Nanobody binding to a TIGR03792 family protein

The target is a TIGR03792 family protein from the cyanobacterium Okeania, or possibly one domain of it. The binder, a nanobody, sits against a mostly helical patch of its surface.

Target sequence: MIIEWLQFKIEESLKEKFLQKDREIWTSFLALQMGFLKKEVWLDSYRGNEVIIVVYWESREQWKSMSQVLLQETESKFREVLGMENYSLLDSREYEVEVTYPHGPHLLSV

Starting nanobody: EVQLLESGGGEVQPGGSLRLSCAASGSVSSIYVASWYRQAPGKQREWVSTIWLDGDIYYAESVKGRFTISRDNAKNTLYLQMSSLRAEDTAVYYCARIDFDDNLRGPVKVYWGQGTLVTVKP

Here is the predicted structure of the unmutated complex.
């Protein structure tokens, strides 16, 4: 399992629009891709101008096999709606999940 | 729950035309993204075309100018008009929907059809 981690800086007044259009444009695209498992959107508890996008992929091969044309058109559509000056990608990281420790039933009852 | 049923597949000669249909039934949303994908034997599923929420339409380069995606919201039906068909278009064609709820707060719902076979004879 591969994790794609993306850090965005956003114009704070456009944060709700960013999240809405991310769901409508990017999540709609990703949800149909081979190997897509889930997406999380993380908001910093204190900083209003940061959004972290986390995408979980079954494999790197499936992640890298996406149509480049569809990727470029999806990105172009998102940029047109938000305006390029109103958000930026600060960092991009990739992780392999080594191990997952699931919670037992007793933790859910606390 | 939504069910998608593709139809209109079959055998055709090179240069021929087919119209695929995808009928959606059940608790169908009026707010959705719709797509066609295809899968040739021994190949990965590949994107063909998408209608976005705002009505914008995009095509894969390999089908641009030959295929037309459309929809009839009164019938909850998605279409793919295929023309100038080639041997490389032989595949099982799948429709997909991403349905949004009316308040836009819940998770999106993903639906796939079972596929319809298109065979372009050599």
């Amino acid at each position: 399992m591969i994790i794609e981690w993306l850090q965005f800086k956003i114009e704070e007044s456009l944060k709700e629009k960013f999240l809405q259009k991310d769901r409508e444009i990017w999540t709609s695209f990703l949800a149909l891709q081979m190997g897509f498992l889930k997406k999380e959107v993380w908001l910093d508890s204190y900083r209003g101008n940061e959004v972290i996008i986390v995408v979980y992929w079954e494999s790197r091969e499936q992640w890298k096999s996406m149509s480049q044309v569809l990727l470029q058109e999806t990105e172009s559509k998102f940029r047109e709606v938000l305006g390029m000056e109103n958000y930026s990608l600060l960092d991009s990281r990739e992780y392999e999940v080594e191990v997952t420790y699931p919670h037992g039933p007793h933790l859910l009852s606390v | 729950e939504v069910q998608l049923l593709e139809s209109g597949g079959g055998e055709v000669q090179p240069g021929g035309s087919l119209r695929l249909s995808c009928a959606a039934s059940g608790s169908v949303s009026s707010i959705y993204v719709a797509s066609w994908y295809r899968q040739a034997p021994g190949k990965q599923r590949e994107w063909v075309s998408t209608i976005w929420l705002d009505g914008d339409i995009y095509y894969a380069e390999s089908v641009k100018g030959r295929f037309t995606i459309s929809r009839d919201n009164a019938k909850n039906t998605l279409y793919l008009q295929m023309s100038s068909l080639r041997a490389e278009d032989t595949a099982v064609y799948y429709c997909a929907r991403i349905d949004f709820d009316d308040n836009l707060r819940g998770p999106v719902k993903v639906y796939w059809g079972q596929g319809t076979l298109v065979t372009v004879k050599p």

Numbering runs sequentially along each chain and follows no antibody scheme. None of these binders has been made or assayed; all structures and outcomes are computed.

One side of the target site runs from Arg23 to Gln33, with charged Arg23 and Glu24 followed by small Ser28 and nonpolar Ala31 and Leu32. It faces the binder's CDR3 loop, parts of CDR1 and CDR2, and framework residues Tyr37 and Trp112. The other side presents target Leu70, Glu73 and Lys77 to the binder's CDR2 and framework Trp47.

Each mutant is built on the best design so far and compared with it. Swaps carry forward only where stated.

1. L53Y changes a CDR2 leucine resting on target Glu24, and V108N a CDR3 valine against target Arg23. Bottom line on the pair: predicted binding about the same. Tyr53 has no steady partner, but Asn108 hydrogen-bonds to target Ser28 and binder Tyr32 engages target Glu24 and Ser28. These gains may offset packing lost at target Arg23 and Leu32.

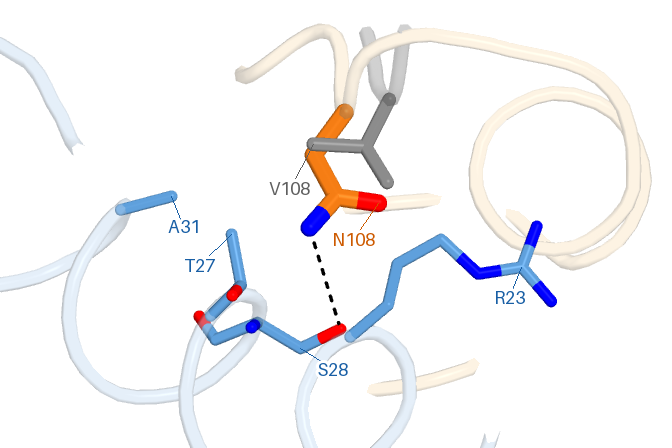
V108N near target Arg23 and Ser28, with the old side chain gray, the new one orange and target residues blue. The close-ups each come from a single predicted structure, whose polar contacts are dashed; a bond that most other predictions lack is treated as absent in the text.

2. W52K replaces the CDR2 tryptophan lying on target Ile25 and Lys77. In CDR3, D101I changes a residue with no steady contact, and V110D one that grazes target Ala31 and Leu32. According to the structural model, the trio greatly decreases binding. No reliable pose emerges. A charge beside nonpolar target residues may be costly, but the swaps cannot be judged separately.

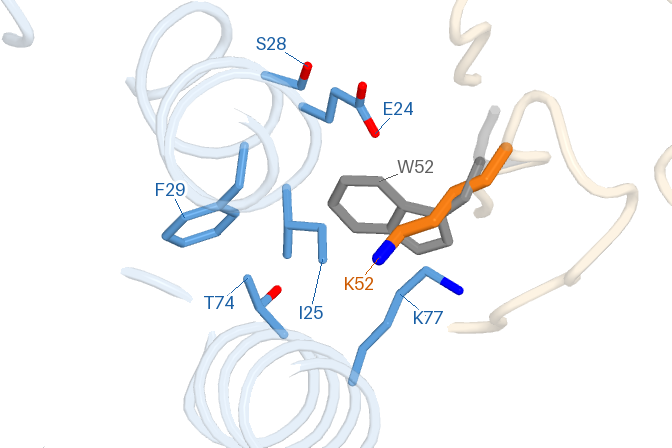
W52K laid onto the earlier design's pose, near target Ile25 and Lys77.

3. In CDR3, I98D replaces an isoleucine touching target Ser28 and Leu32, and L104H a leucine whose backbone hydrogen-bonds to target Arg23. The pair is a large predicted loss for binding. The binder's placement is uncertain. Burying aspartate against target Leu32 is a plausible cause, though the histidine may contribute.

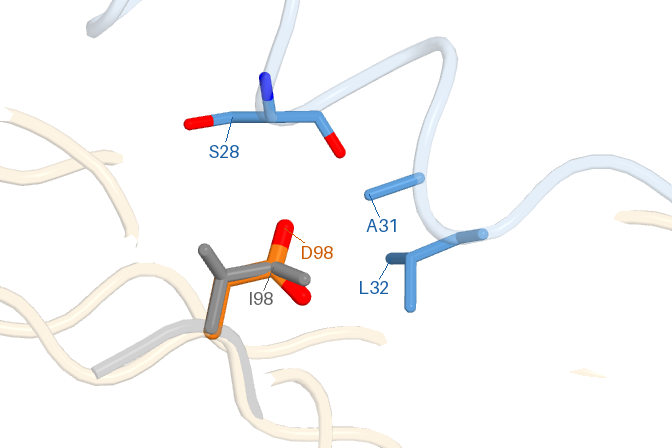
I98D laid onto the earlier design's pose, beside target Ser28, Ala31 and Leu32.

4. D54G removes a CDR2 aspartate that forms a salt bridge with target Lys77. Carrying D54G, the binder is expected to attach less firmly. Its new contacts cannot be read with confidence, but glycine has no charge to pair with the lysine and may also loosen the loop.

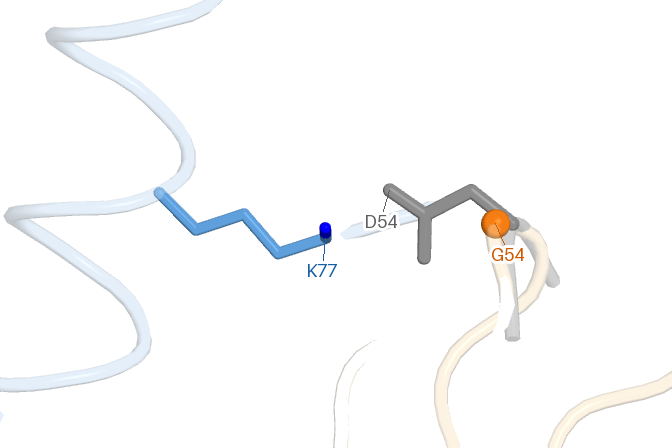
D54G beside target Lys77.

5. In CDR3, N103D alters a residue with no stable partner, and V110A trims the valine brushing target Ala31 and Leu32. Bottom line on these swaps: improved predicted binding, and both carry forward. Asp103 still lacks a steady contact and Ala110 still only brushes the same residues, so the contacts do not explain the gain.

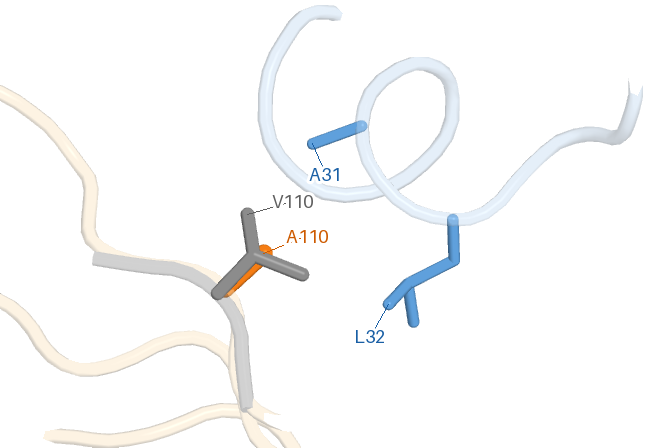
V110A beside target Ala31 and Leu32.

6. W52R exchanges the tryptophan on target Ile25 and Lys77 for arginine. According to the structural model, W52R leaves binding essentially unaffected. Arg52 hydrogen-bonds to the backbone of target Ile25 and to target Thr74, which it also lies against, while binder Trp47 reaches target Val69. These contacts seem to compensate for the lost ring.

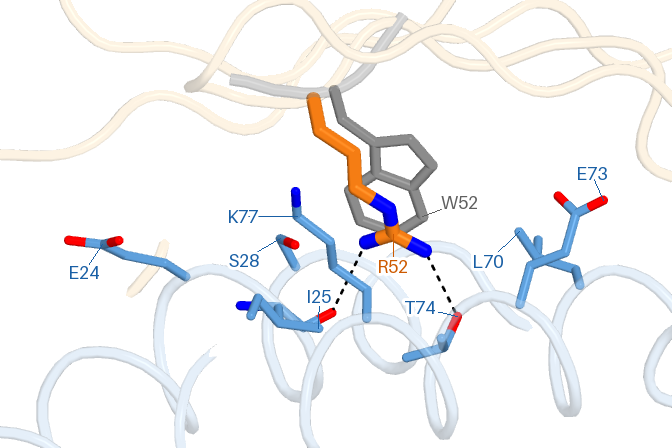
W52R among target Ile25, Thr74 and Lys77.

7. A96I enlarges an alanine at the base of CDR3 that touches target Leu32. A96I is a large loss for modelled binding. Ile96 still meets that leucine, binder Ser35 joins it, and binder Ile98 reaches target Ala31. The added contacts do not account for the drop; the branched side chain may crowd a tight space.

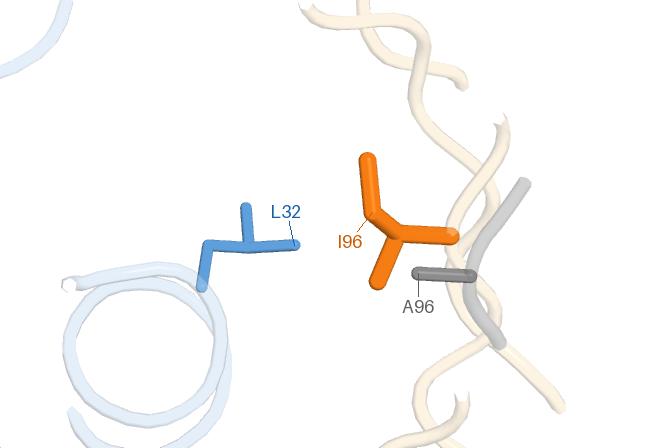
A96I beside target Leu32.

8. I98Y puts an aromatic ring in place of the isoleucine on target Ser28 and Leu32. With I98Y, the binder is predicted to attach less firmly. Tyr98 touches target Ser28 and Ala31 but leaves Leu32. That lost nonpolar fit probably outweighs gains nearby, including a hydrogen bond from binder Tyr37 to the leucine's backbone.

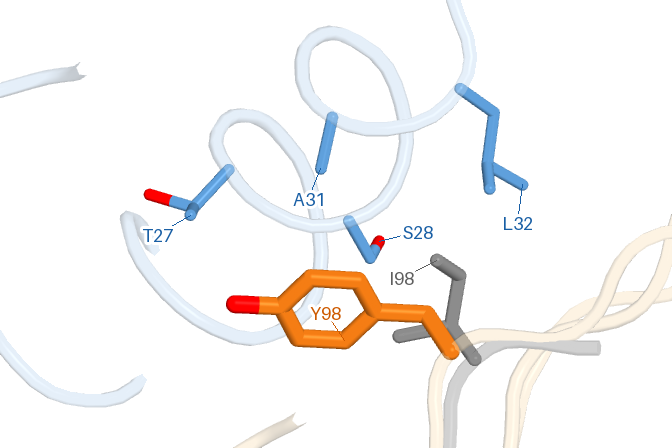
I98Y near target Ser28, Ala31 and Leu32.

9. D101Q neutralizes a CDR3 aspartate that now skims target Arg23. Bottom line on D101Q: computed binding little changed. Glutamine makes the same glancing contact, suggesting that this side chain's charge matters little.

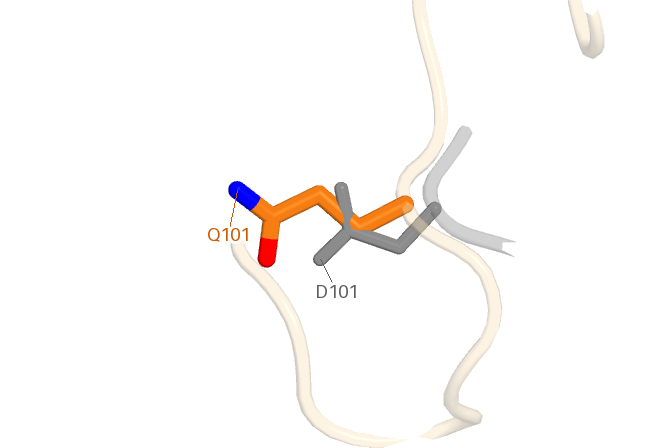
D101Q, with no target residue close enough to be drawn.

10. Y58D replaces a CDR2 tyrosine lying across target Glu73 and Lys77. According to the structural model, Y58D leaves binding about where it was. Asp58 gives up that packing and brings a negative charge near target Glu73. Both look unfavorable, so the contacts leave this tolerance unexplained.

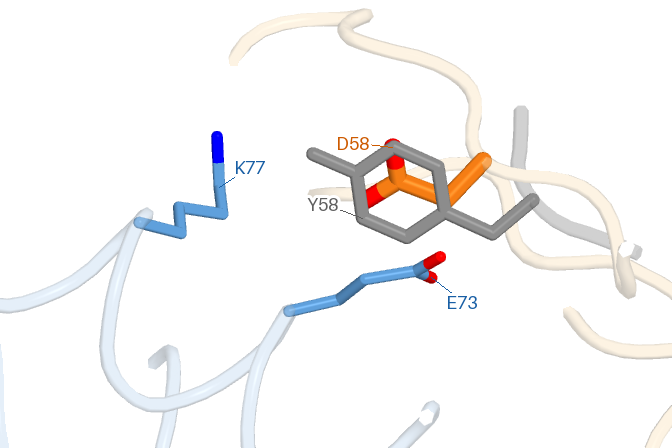
Y58D beside target Glu73 and Lys77.

11. W52M changes the tryptophan on target Ile25 and Lys77, I98H the isoleucine on target Ser28 and Leu32, and V108Q the valine on target Arg23. The combination is a heavy loss for predicted binding. There is no dependable pose to inspect. A polar ring at binder position 98 is a reasonable suspect, given the tyrosine result, but its effect is not isolated.

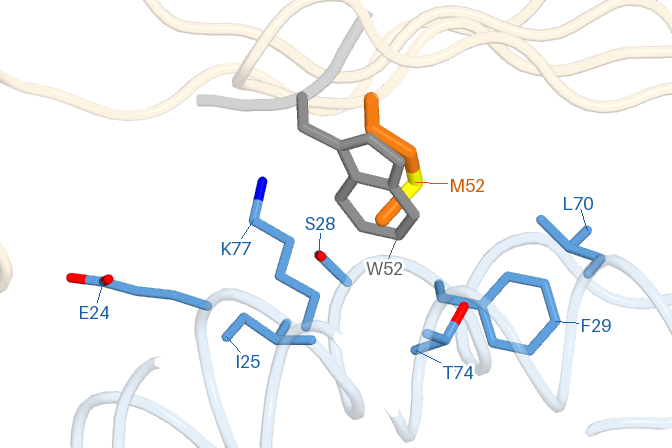
W52M near target Ile25 and Lys77.

12. V33W enlarges a CDR1 valine lightly touching target Ser28, while V108D replaces the valine against target Arg23. Carrying both, the binder is expected to attach far less firmly. It finds no convincing placement. Tryptophan may be too bulky so near the helix, and any attraction between aspartate and arginine fails to rescue the mutant.

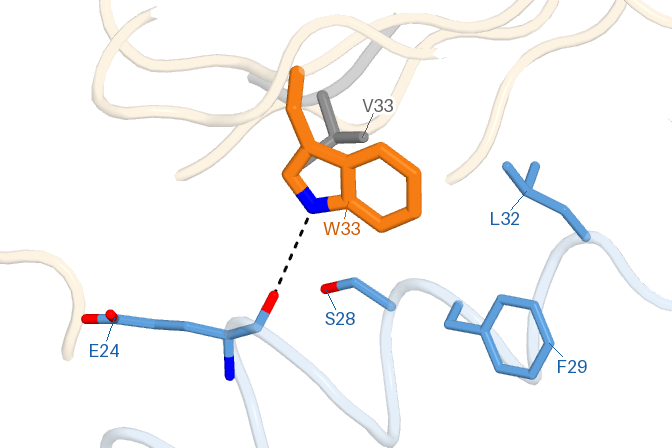
V33W near target Glu24, Ser28 and Leu32.

13. F100D removes a CDR3 phenylalanine spanning target Arg23, Glu24 and Ser28. Bottom line on F100D: predicted binding roughly unaffected. Asp100 holds no steady contact, and other binder residues lose packing on target Glu24 and Leu32. As in the first mutant, binder Tyr32 picks up target Glu24 and Ser28, which may compensate.

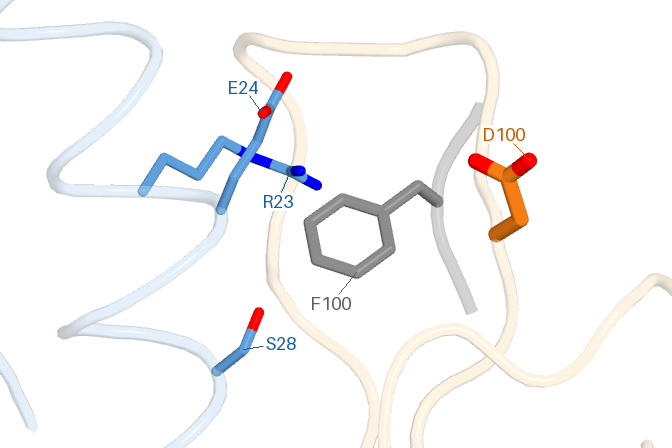
F100D beside target Arg23, Glu24 and Ser28.

14. L104P replaces the CDR3 leucine whose backbone bonds to target Arg23. According to the structural model, L104P increases binding, so it joins the best design so far. The hydrogen bond persists and no new contact appears. Proline restricts backbone rotation and may hold the loop in a suitable shape.

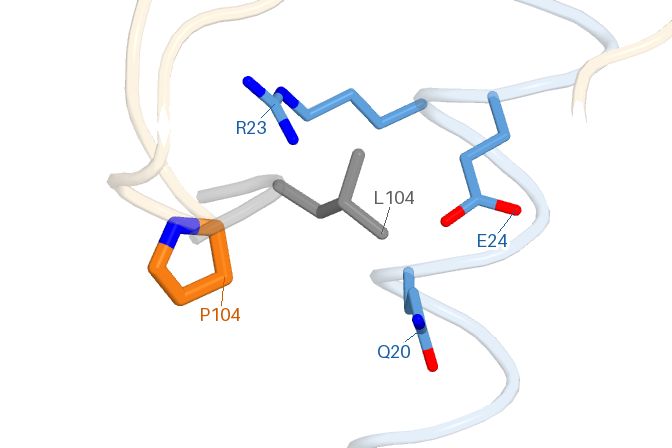
L104P near target Gln20, Arg23 and Glu24.

15. In CDR1, V33Y enlarges the valine grazing target Glu24 and Ser28, and S35H a serine grazing target Leu32. In CDR3, G106A changes a glycine whose backbone bonds to target Arg23. Together they are a predicted loss for binding. Tyr33 now presses on target Ser28 and His35 on target Leu32, while Ala106 keeps the bond. The larger CDR1 residues may crowd the helix.

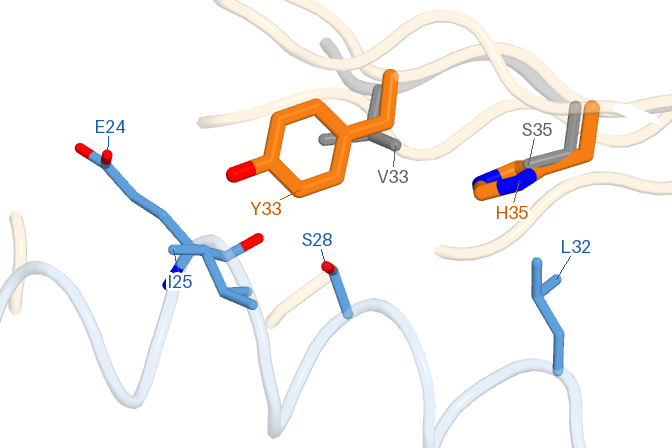
V33Y and S35H near target Ser28 and Leu32.

16. S35D changes the serine near target Leu32, and V108A the valine now resting on target Thr27. Y58L replaces the tyrosine that covers target Glu73 and Lys77 and now hydrogen-bonds to Glu80. With these swaps, the binder is predicted to attach much less firmly. Asp35 meets target Leu32, Leu58 retains only target Glu73, and Ala108 just reaches target Arg23. Binder Trp47 and Asp103 also lose contacts. Forcing a charge against leucine may be the main cost, though the blame could be shared.

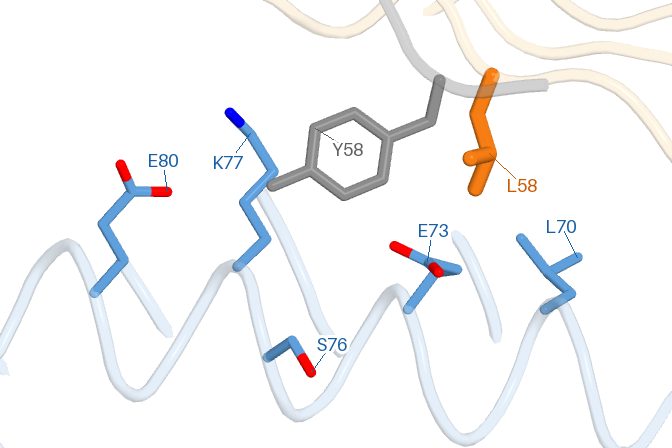
Y58L near target Glu73, Lys77 and Glu80.

17. D54K reverses the charge of the aspartate paired with target Lys77. Bottom line on D54K: far poorer predicted binding. The salt bridge is gone, and binder Lys54 sits near target Lys21. Repulsion added to lost attraction would explain why lysine appears costlier than glycine here.

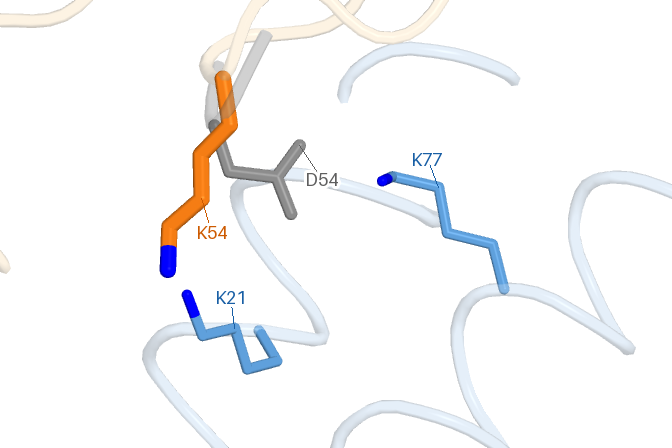
D54K with target Lys21 and Lys77.

18. In CDR3, I98V shortens the isoleucine on target Ser28 and Leu32, R105Y replaces an arginine salt-bridged to target Glu16, and G106V changes the glycine bonded to target Arg23. According to the structural model, the set increases binding, and all three are kept. Val98 fits against target Ser28, Ala31 and Leu32, Tyr105 has no steady partner, and Val106 preserves the backbone bond. Binder Asp101 gains a backbone bond to target Arg23 and binder Val33 settles on target Ser28, while binder Val108 leaves target Thr27. The loop may seat better, but no single swap can be credited.

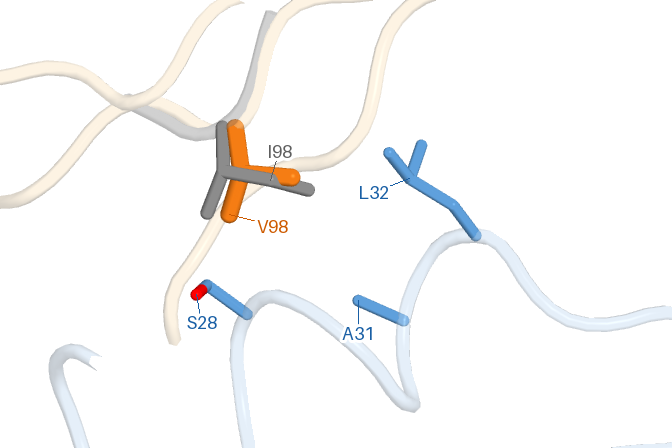
I98V beside target Ser28, Ala31 and Leu32.

The best design overall carries I98V, N103D, L104P, R105Y, G106V and V110A, all in CDR3, and is predicted to bind far better than the start.

Final nanobody: EVQLLESGGGEVQPGGSLRLSCAASGSVSSIYVASWYRQAPGKQREWVSTIWLDGDIYYAESVKGRFTISRDNAKNTLYLQMSSLRAEDTAVYYCARVDFDDDPYVPVKAYWGQGTLVTVKP

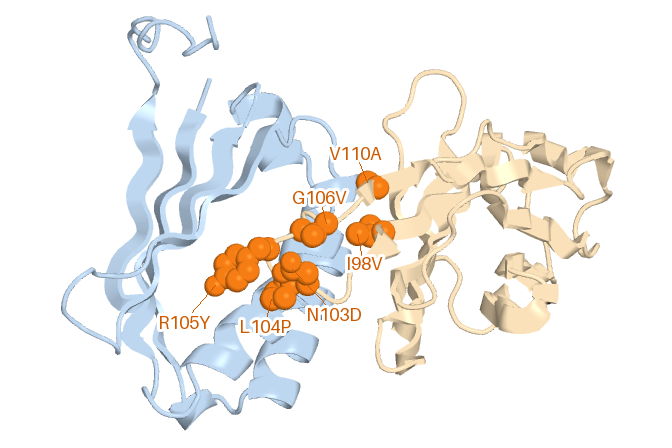
The final complex, with the target pale blue, the binder pale orange and side chains that differ from the start as orange spheres.

The predictions favor compact, nonpolar side chains around target Ala31 and Leu32: binder Ala96, Val98 and Ala110, flanked by framework Tyr37 and Trp112. They also favor aspartate at binder position 54, which joins binder Asp56 in pairing with target Lys77. Target Arg23 takes hydrogen bonds from the CDR3 backbone, and proline suits position 104 of that loop. The binder's Trp52, Tyr58 and Phe100 supply aromatic packing, though each tolerates the charged replacement tried alone.

In the binder, the predictions argue against extra bulk at 96, a ring at 98, and removing or reversing the charge at 54. Less certainly, because those swaps come in groups, they favor keeping 33 and 35 small and keeping acidic side chains away from target Leu32.